# A minibinder for a Bacteroides histidine kinase

The target is a HAMP domain-containing sensor histidine kinase from Bacteroides sp. The site spans a helix, strands and loops, and mixes exposed hydrophobic side chains with charged groups and backbone amides. A binder has to cover the greasy parts while finding partners for any polar groups it takes away from water.

Target sequence: VHRGLDIIRTQGERLMEFTESFRHLSYLPPPDKRLFSLSGLLENLYELLQGDMQVRAISFSIRSAPSSIFLLGDENQFSQVLLNLLKNAMQALEGRAQGSIRVSLQQTTDRILIEIANNGPAILPEMQEKIFVPFFTTKTEGSGIGLSLCRQILRLHKGHLFVKESSSEQTVFCIELPLEEYGSEERANVP

Starting binder: MRRRVPYEDAPPATAEDVRIYSPRQRRLIARYLRDNRENLEPGEESVAAALREVMPEEFERIMAQ

Here is the predicted structure of the unmutated complex.
């Protein structure tokens, strides 16, 4: 954010938004990785969002297998990711009479999957990767950096964020976290 | 209940579920459970049971302090 930015309403504001978004992406601190309860994090986020979900008539539910999953990561950065994805899902449901958001937490042998599904309008196939490009957005609420920042945070945790599915029935965003940092000392000798 | 989140399905953790964590990570989880033992959720109690099965001596040592 240097000199040269004048008070030209439209073009100046666009340049300032780009500069500030670039600053956020450039200054993302390294994660302070600790073990934390994913269930606890989601409960806190639901408490934050439940009033707005009620006003918008959005139903919300969670599945978790197993019922308590611990993550190794920066809880504040994960909170930012999950909050952004939940808000993105709520925005996709704007104006919908029977909107729903479903969160699925699943632990497998080598990864943890976090899926956030909404029954809003489908994302065109050609857009499903473009929505993660910095500053690419047609949404009114976002500056075009929320999803790209989420993807960057997850890459710092060796994870991935992608659109698993998008159809007239639902759109599913998936977070995939490998368990390599969790370590696997279990020997594969119990058939 | 203390949780306001509407869960649809949340089966308890098993020994296999906790074996994905390294021994160091299991010790960290056990310390978390010890530090929160007065307020464990049912899912967390199932993790405690699973850890007791996988590493009984170490789990008891950690839970004792």
């Amino acid at each position: 954010v240097h000199r040269g930015l004048d008070i030209i309403r439209t073009q100046g504001e666009r340049l300032m938004e780009f500069t500030e978004s670039f600053r956020h992406l450039s200054y993302l601190p390294p994660p302070d990785k600790r073990l934390f309860s994913l269930s606890g994090l989601l409960e806190n986020l639901y408490e934050l969002l439940q009033g707005d979900m009620q006003v918008r008539a959005i139903s919300f539910s969670i599945r978790s297998a197993p019922s308590s999953i611990f993550l190794l990561g920066d809880e504040n950065q994960f909170s930012q990711v999950l909050l952004n994805l939940l808000k993105n899902a709520m925005q996709a449901l704007e104006g919908r009479a029977q909107g729903s958001i479903r969160v699925s937490l699943q632990q497998t042998t080598d990864r943890i999957l976090i899926e956030i599904a909404n029954n809003g309008p489908a994302i065109l196939p050609e857009m499903q990767e473009k929505i993660f490009v910095p500053f690419f957005t047609t949404k009114t609420e976002g500056s075009g950096i929320g999803l790209s920042l989420c993807r960057q945070i997850l890459r710092l945790h060796k994870g991935h964020l992608f659109v698993k599915e998008s159809s007239s029935e639902q759109t599913v965003f998936c977070i995939e976290l490998p368990l390599e940092e969790y370590g696997s000392e279990e020997r594969a000798n119990v058939p | 209940m203390r949780r306001r989140v509407p869960y649809e399905d949340a089966p308890p953790a098993t020994a296999e579920d906790v074996r994905i964590y390294s021994p160091r990570q299991r010790r960290l989880i056990a310390r978390y459970l010890r530090d929160n033992r007065e307020n464990l959720e049912p899912g967390e109690e199932s993790v405690a049971a699973a850890l007791r099965e996988v590493m009984p001596e170490e789990f008891e040592r950690i839970m004792a302090q």

All structures and binding outcomes here are computed, not measured. Each trial places mutations in the template, meaning the best binder so far, and is compared with it.

## The binder's helices and N-terminal loop

Trial 1 combines Ile29Tyr and Glu44Tyr. Ile29, in helix 2, packs against target Leu35 and Phe70, while Glu44, in helix 3, only grazes target Ser37 and Ser68. The pair is predicted to weaken binding greatly and is dropped. No reliable pose emerges. Tyrosine may be too bulky for the space at 29, but neither mutation is tested alone.

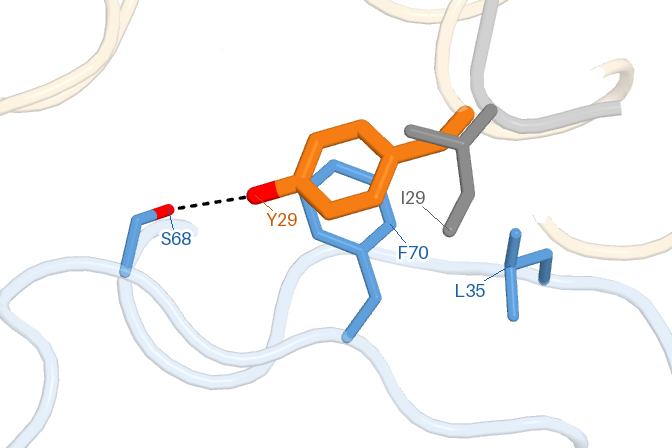
Ile29Tyr near target Leu35, Ser68 and Phe70, with the old side chain gray, the new one orange and target residues blue. Only one of the repeated predictions is pictured each time, with dashes for its possible hydrogen bonds; only those that persist from model to model count as bonds in the text.

Trial 2 makes Pro6Met and Ala13Leu in the N-terminal loop. Pro6 lies against target Tyr46, Phe60 and Ser61 and shares a backbone hydrogen bond with target Ile62, and Ala13 rests on target Pro66. The variant underperforms badly in silico and is discarded. Its placement is uncertain. Losing proline's rigidity or crowding position 13 could each be responsible.

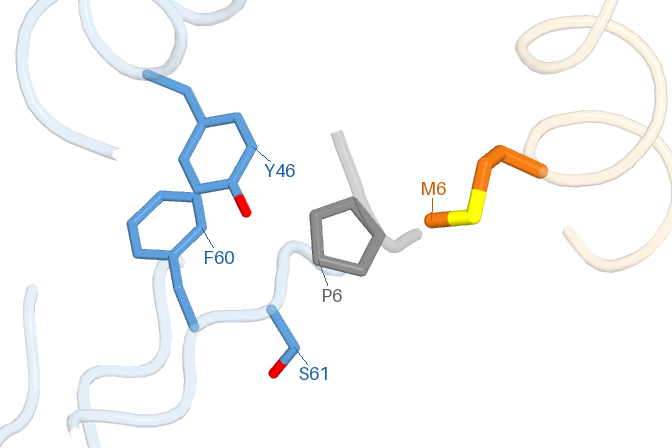
Pro6Met, laid onto the template's pose, with target Tyr46, Phe60 and Ser61.

Trial 3 is Ala13Met alone, again changing the methyl group that meets target Pro66. The modelled interaction gets much weaker, so alanine stays. There is no dependable pose to inspect, but this and the leucine variant both fit a position with little room for a larger side chain.

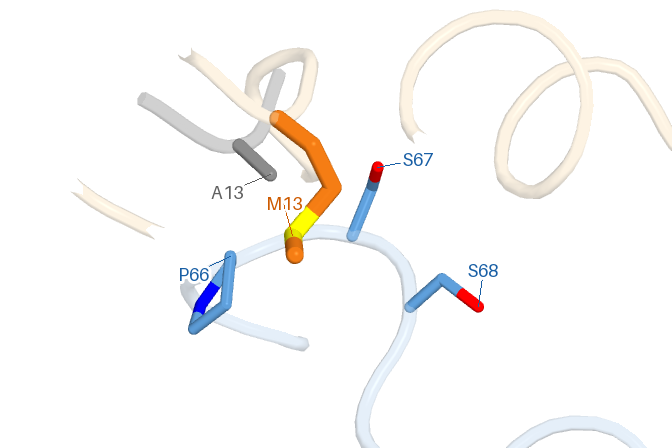
Ala13Met with target Pro66, Ser67 and Ser68.

Trial 4 pairs Arg3Lys with Tyr7Asn. Arg3 packs against target Glu43 and forms a salt bridge with it, and Tyr7 leans on target Ile62. Predicted binding weakens sharply, and the template stands. The complex cannot be modelled with confidence. Lysine keeps the charge whereas asparagine gives up the aromatic surface, making position 7 a plausible but unproven cause.

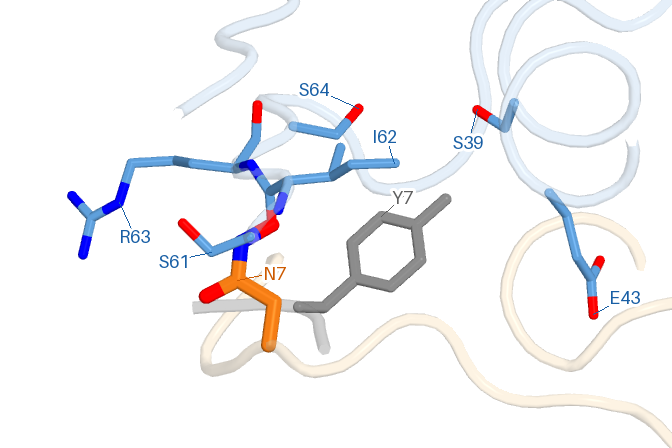
Tyr7Asn with target Glu43, Ile62, Ser64 and their neighbours.

## Around target Ser68 and Phe70

Trial 5 is Glu44His, at the helix 3 position that brushes target Ser37 and Ser68. It outperforms the template in silico and is carried forward. His44 itself only skims Ser68. Elsewhere, binder Ser46 gains a hydrogen bond to target Ser67, and binder Tyr21 picks up target Leu35 while losing its hydrogen bond to target Gln107. Removing a negative charge may let the binder settle differently, though the contacts at 44 do not explain the gain.

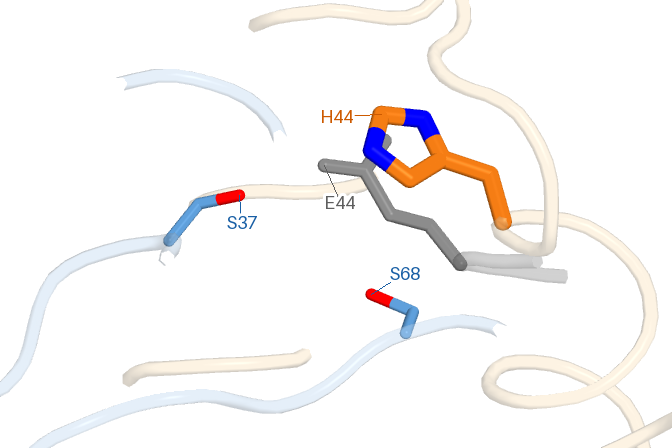
Glu44His with target Ser37 and Ser68.

Trial 6 is Tyr21Phe, in the loop between helices 1 and 2. Tyr21 packs against target Leu35, Phe70 and Tyr182 and hydrogen-bonds to the Phe70 backbone. The mutation is predicted to weaken binding severely and is not kept. Phe21 retains the packing but lacks the hydroxyl that makes the hydrogen bond. That bond probably matters because a backbone group shielded from water is costly to leave unpaired.

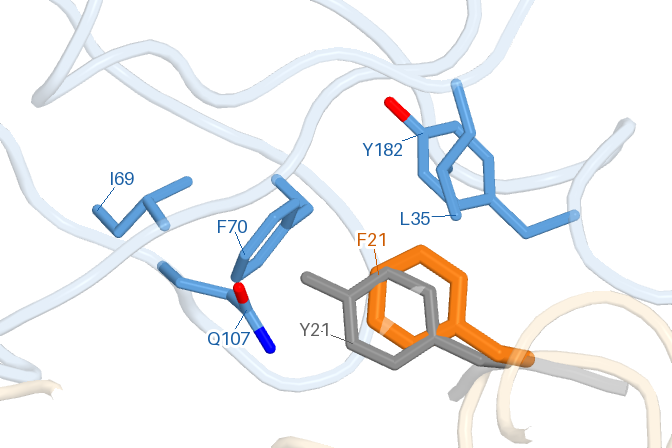
Tyr21Phe with target Leu35, Phe70, Gln107 and Tyr182.

## Along the target's strand edge

Trial 7 is Asp9Gly. Binder Asp9 lies against target Arg63 and pairs its backbone with target Ser64. The modelled interaction gets weaker, and the template is retained. Gly9 keeps the backbone hydrogen bond but loses the Arg63 contact. That loss, or glycine's extra flexibility, may carry a cost in this template.

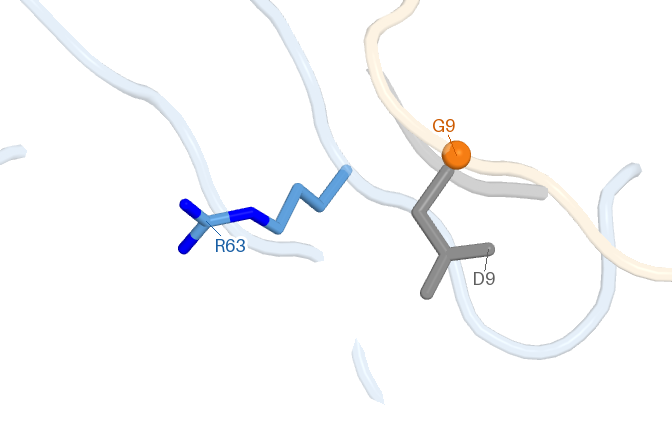
Asp9Gly with target Arg63.

Trial 8 combines Tyr7Asp and Pro12Arg. Tyr7 now packs against target Ile62 and Ser64, while Pro12 makes only glancing contact with target Pro66 and Ser67. The pair underperforms by a wide margin in silico and is set aside. No trustworthy pose results. As with asparagine, a small polar residue at 7 would cover Ile62 poorly, but losing Pro12 could also loosen the loop.

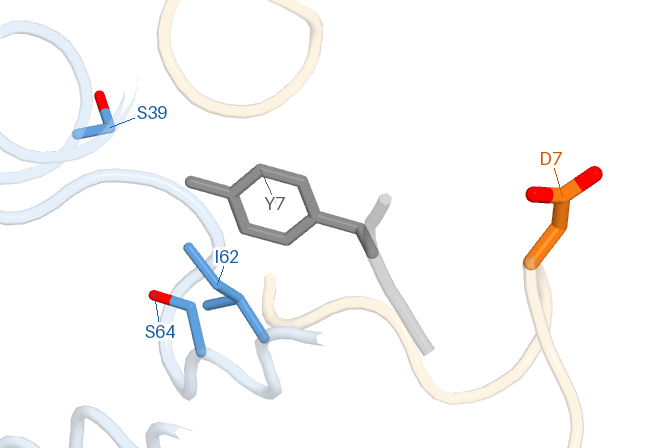
Tyr7Asp, laid onto the template's pose, with target Ser39, Ile62 and Ser64.

Trial 9 is Pro11Glu. Pro11 rests on target Ala65 and hydrogen-bonds through its backbone to target Ser67. Predicted binding is essentially unchanged, so proline remains. Glu11 preserves those contacts and adds a backbone hydrogen bond to target Ser64, while binder Ala10 loses its packing on Ser67. The position seems to work mainly through its backbone, which either residue can supply.

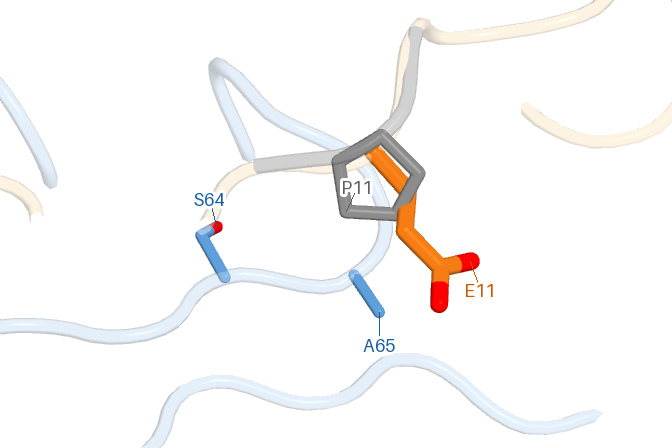
Pro11Glu with target Ser64 and Ala65.

## The face formed by target Leu35, Phe70 and Leu179

Trial 10 makes Ile20Ala and Gln25Met. Ile20, in helix 1, packs against target Gln107 and Leu179. Gln25, in helix 2, touches target Leu35 and hydrogen-bonds to the backbone of target Gly183. Together they are predicted to strengthen binding, and the variant becomes the template.

Ala20 now meets target Thr109, and Met25 gives up the hydrogen bond to lie on target Leu35 and Leu72. Binder Arg2 gains a salt bridge to target Glu47, and binder Glu8 packs against target Arg63. Binder Tyr21 regains its bond to target Gln107 but leaves target Leu35 and Tyr182, and the bond from binder Ser46 to target Ser67 disappears. Methionine plausibly suits the leucines, and alanine may make room for the shift, but their contributions cannot be separated.

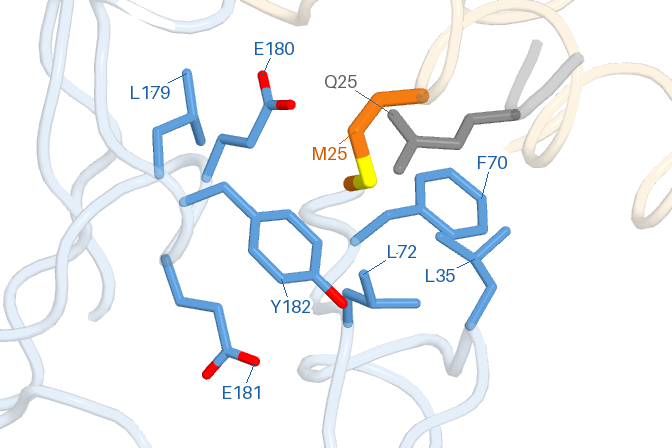
Gln25Met with target Leu35, Phe70, Leu72 and Leu179 through Tyr182.

Trial 11 pairs Tyr21Gln with Ile29Val. Tyr21 now packs against target Phe70 and Leu179 and hydrogen-bonds to target Gln107 and the Phe70 backbone. Ile29 covers target Leu35 and Phe70. The modelled interaction becomes far weaker, and both are dropped. Val29 keeps its partners, but Gln21 holds only the Gln107 bond, and binder Glu8 slips off target Arg63. The losses point toward position 21, although valine's share is unknown.

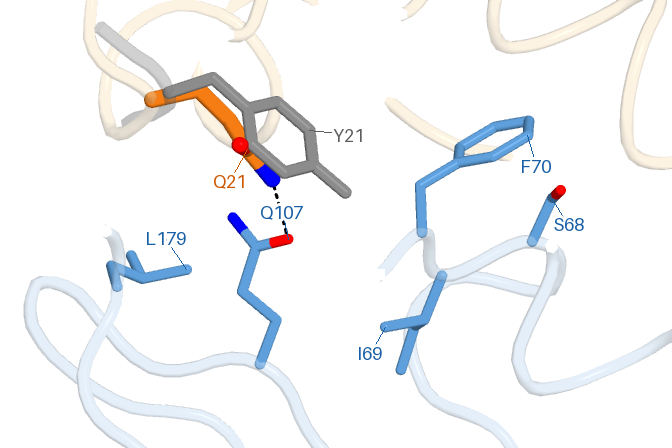
Tyr21Gln with target Phe70, Gln107 and Leu179.

## The loop beside target Arg63 and Ser67

Trial 12 applies Asp9Gly to the current template, where Asp9 still touches target Arg63 and pairs with the backbone of target Ser64. The variant performs about level with the template in silico and is not adopted. The backbone bond survives, while both position 9 and binder Glu8 lose their packing on Arg63. The contacts do not explain the difference from trial 7, and the value of this side chain appears to depend on the rest of the design.

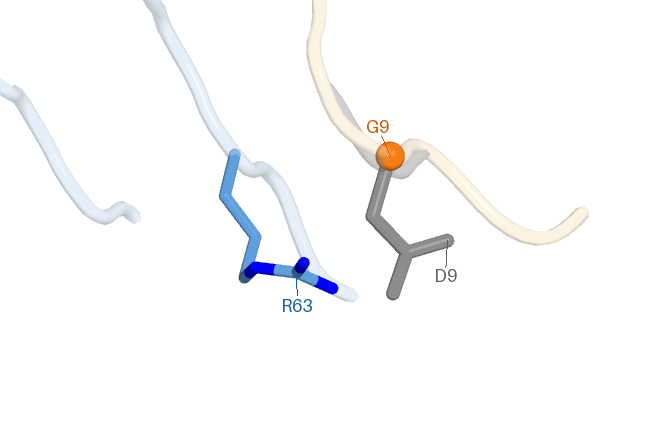
Asp9Gly with target Arg63.

Trial 13 combines Ala10Glu and Arg31Glu. Ala10 touches target Ser67, and Arg31, in helix 2, has no lasting target contact. Predicted binding hardly moves, and the template stays. Glu10 still meets Ser67, and Glu31 remains free of the target. The salt bridges from binder Arg2 to target Glu47 and from binder Glu8 to target Arg63 are lost, which suggests they contribute little.

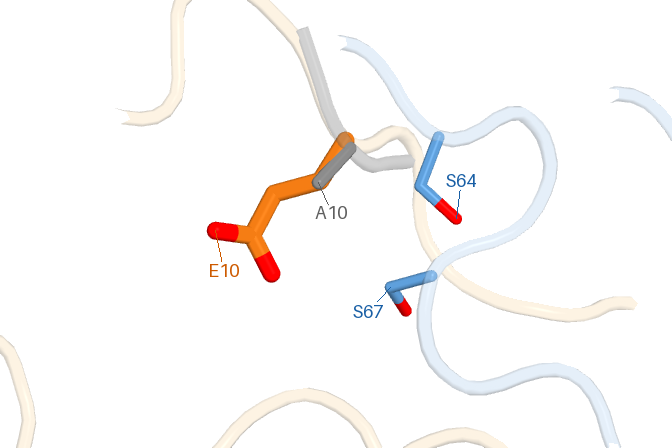
Ala10Glu with target Ser64 and Ser67.

## Between target Phe70 and Gln107

Trial 14 is Tyr21Ser, replacing the residue that packs against target Phe70 and Leu179 and bonds to target Gln107 and the Phe70 backbone. It is predicted to weaken binding drastically and is discarded. No convincing pose forms. Serine has a hydroxyl, but is probably too short to reach the same partners or fill the ring's space.

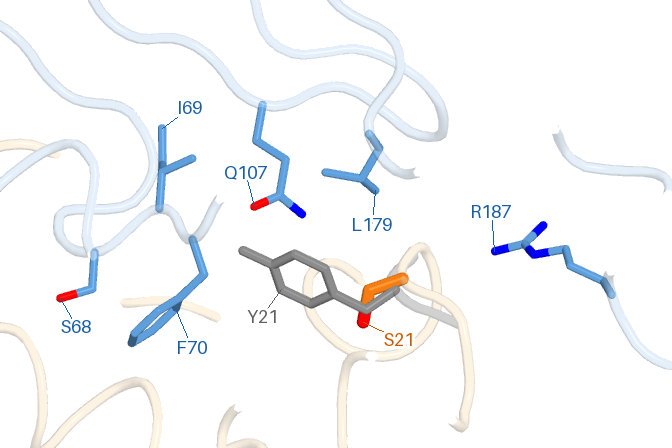
Tyr21Ser, laid onto the template's pose, with target Phe70, Gln107 and Leu179.

Trial 15 makes Tyr21Met and Tyr32Gly. Tyr21 has the same contacts as before, and Tyr32, in helix 2, covers target Leu35 and Phe70. The variant underperforms heavily in silico and is not retained. Its binding position is unresolved. The pair removes aromatic cover from Phe70 along with the Tyr21 hydroxyl, and glycine may also destabilize the helix, so no single cause can be assigned.

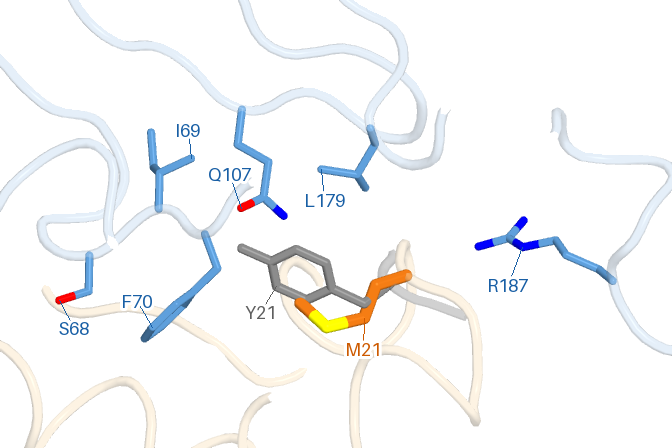
Tyr21Met, laid onto the template's pose, with target Phe70, Gln107 and Leu179.

Trial 16 is Tyr21Leu, again at the position touching target Phe70, Gln107 and Leu179. The modelled interaction gets weaker, and tyrosine is kept. Leu21 packs against Leu179 but loses Phe70 and the hydrogen bonds, so hydrophobic bulk seems only a partial substitute. The contacts do not explain why the penalty is milder than for phenylalanine, which was tried on an earlier template.

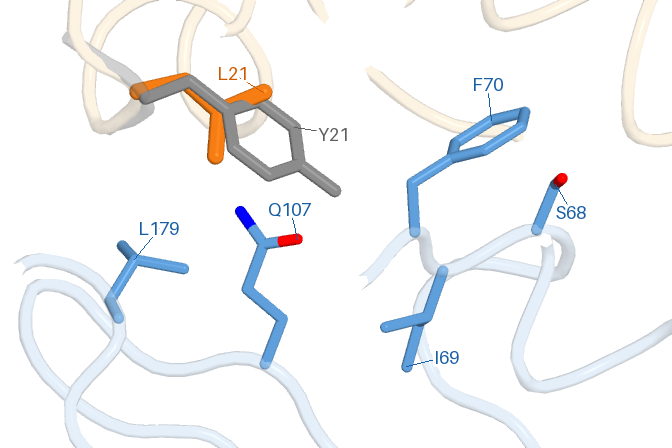
Tyr21Leu with target Phe70, Gln107 and Leu179.

## What the target asks of a binder

The best design is the template from trial 10, carrying Ile20Ala, Gln25Met and Glu44His. It far outperforms the starting binder in silico, and its interface is predicted with confidence.

Final binder: MRRRVPYEDAPPATAEDVRAYSPRMRRLIARYLRDNRENLEPGHESVAAALREVMPEEFERIMAQ

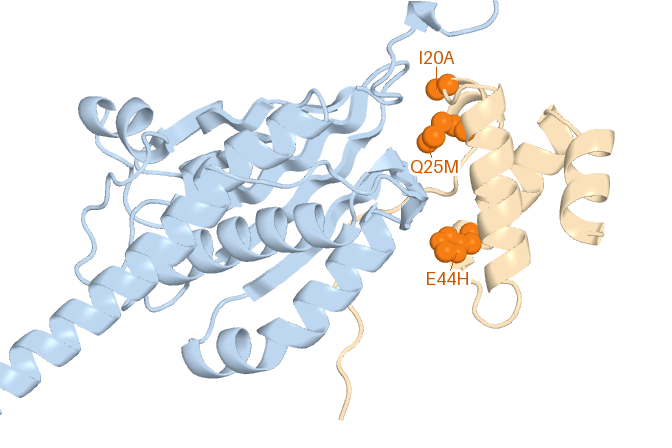
The final complex, with the target pale blue, the binder pale orange and side chains that differ from the start as orange spheres.

The predictions most clearly favor tyrosine at binder position 21, with a ring to pack against target Phe70 and Leu179 and a hydroxyl that reaches the Phe70 backbone. Around it, they favor hydrophobic cover for target Leu35, Phe70 and Leu72, supplied by binder Met25, Leu28, Ile29, Tyr32 and Val47. Met25 is supported only together with the small Ala20. At position 44, histidine is preferred to glutamate despite little direct contact.

The modelled interface also rests on the N-terminal loop, whose backbone pairs with target Ile62, Ser64 and Ser67. The predictions favor a small residue at 13 against target Pro66. They lean toward keeping the rigid Pro6 and aromatic Tyr7, though those were changed only in pairs. Positions 10, 11 and 31 tolerate glutamate, the benefit of Asp9 depends on the template, and the salt bridges from binder Arg2 and Glu8 appear dispensable.

The changes to avoid, according to the predictions, are replacing Tyr21 and enlarging Ala13. With less certainty, they also argue against a small polar residue at 7, a bulky ring at 29 and glycine at 32.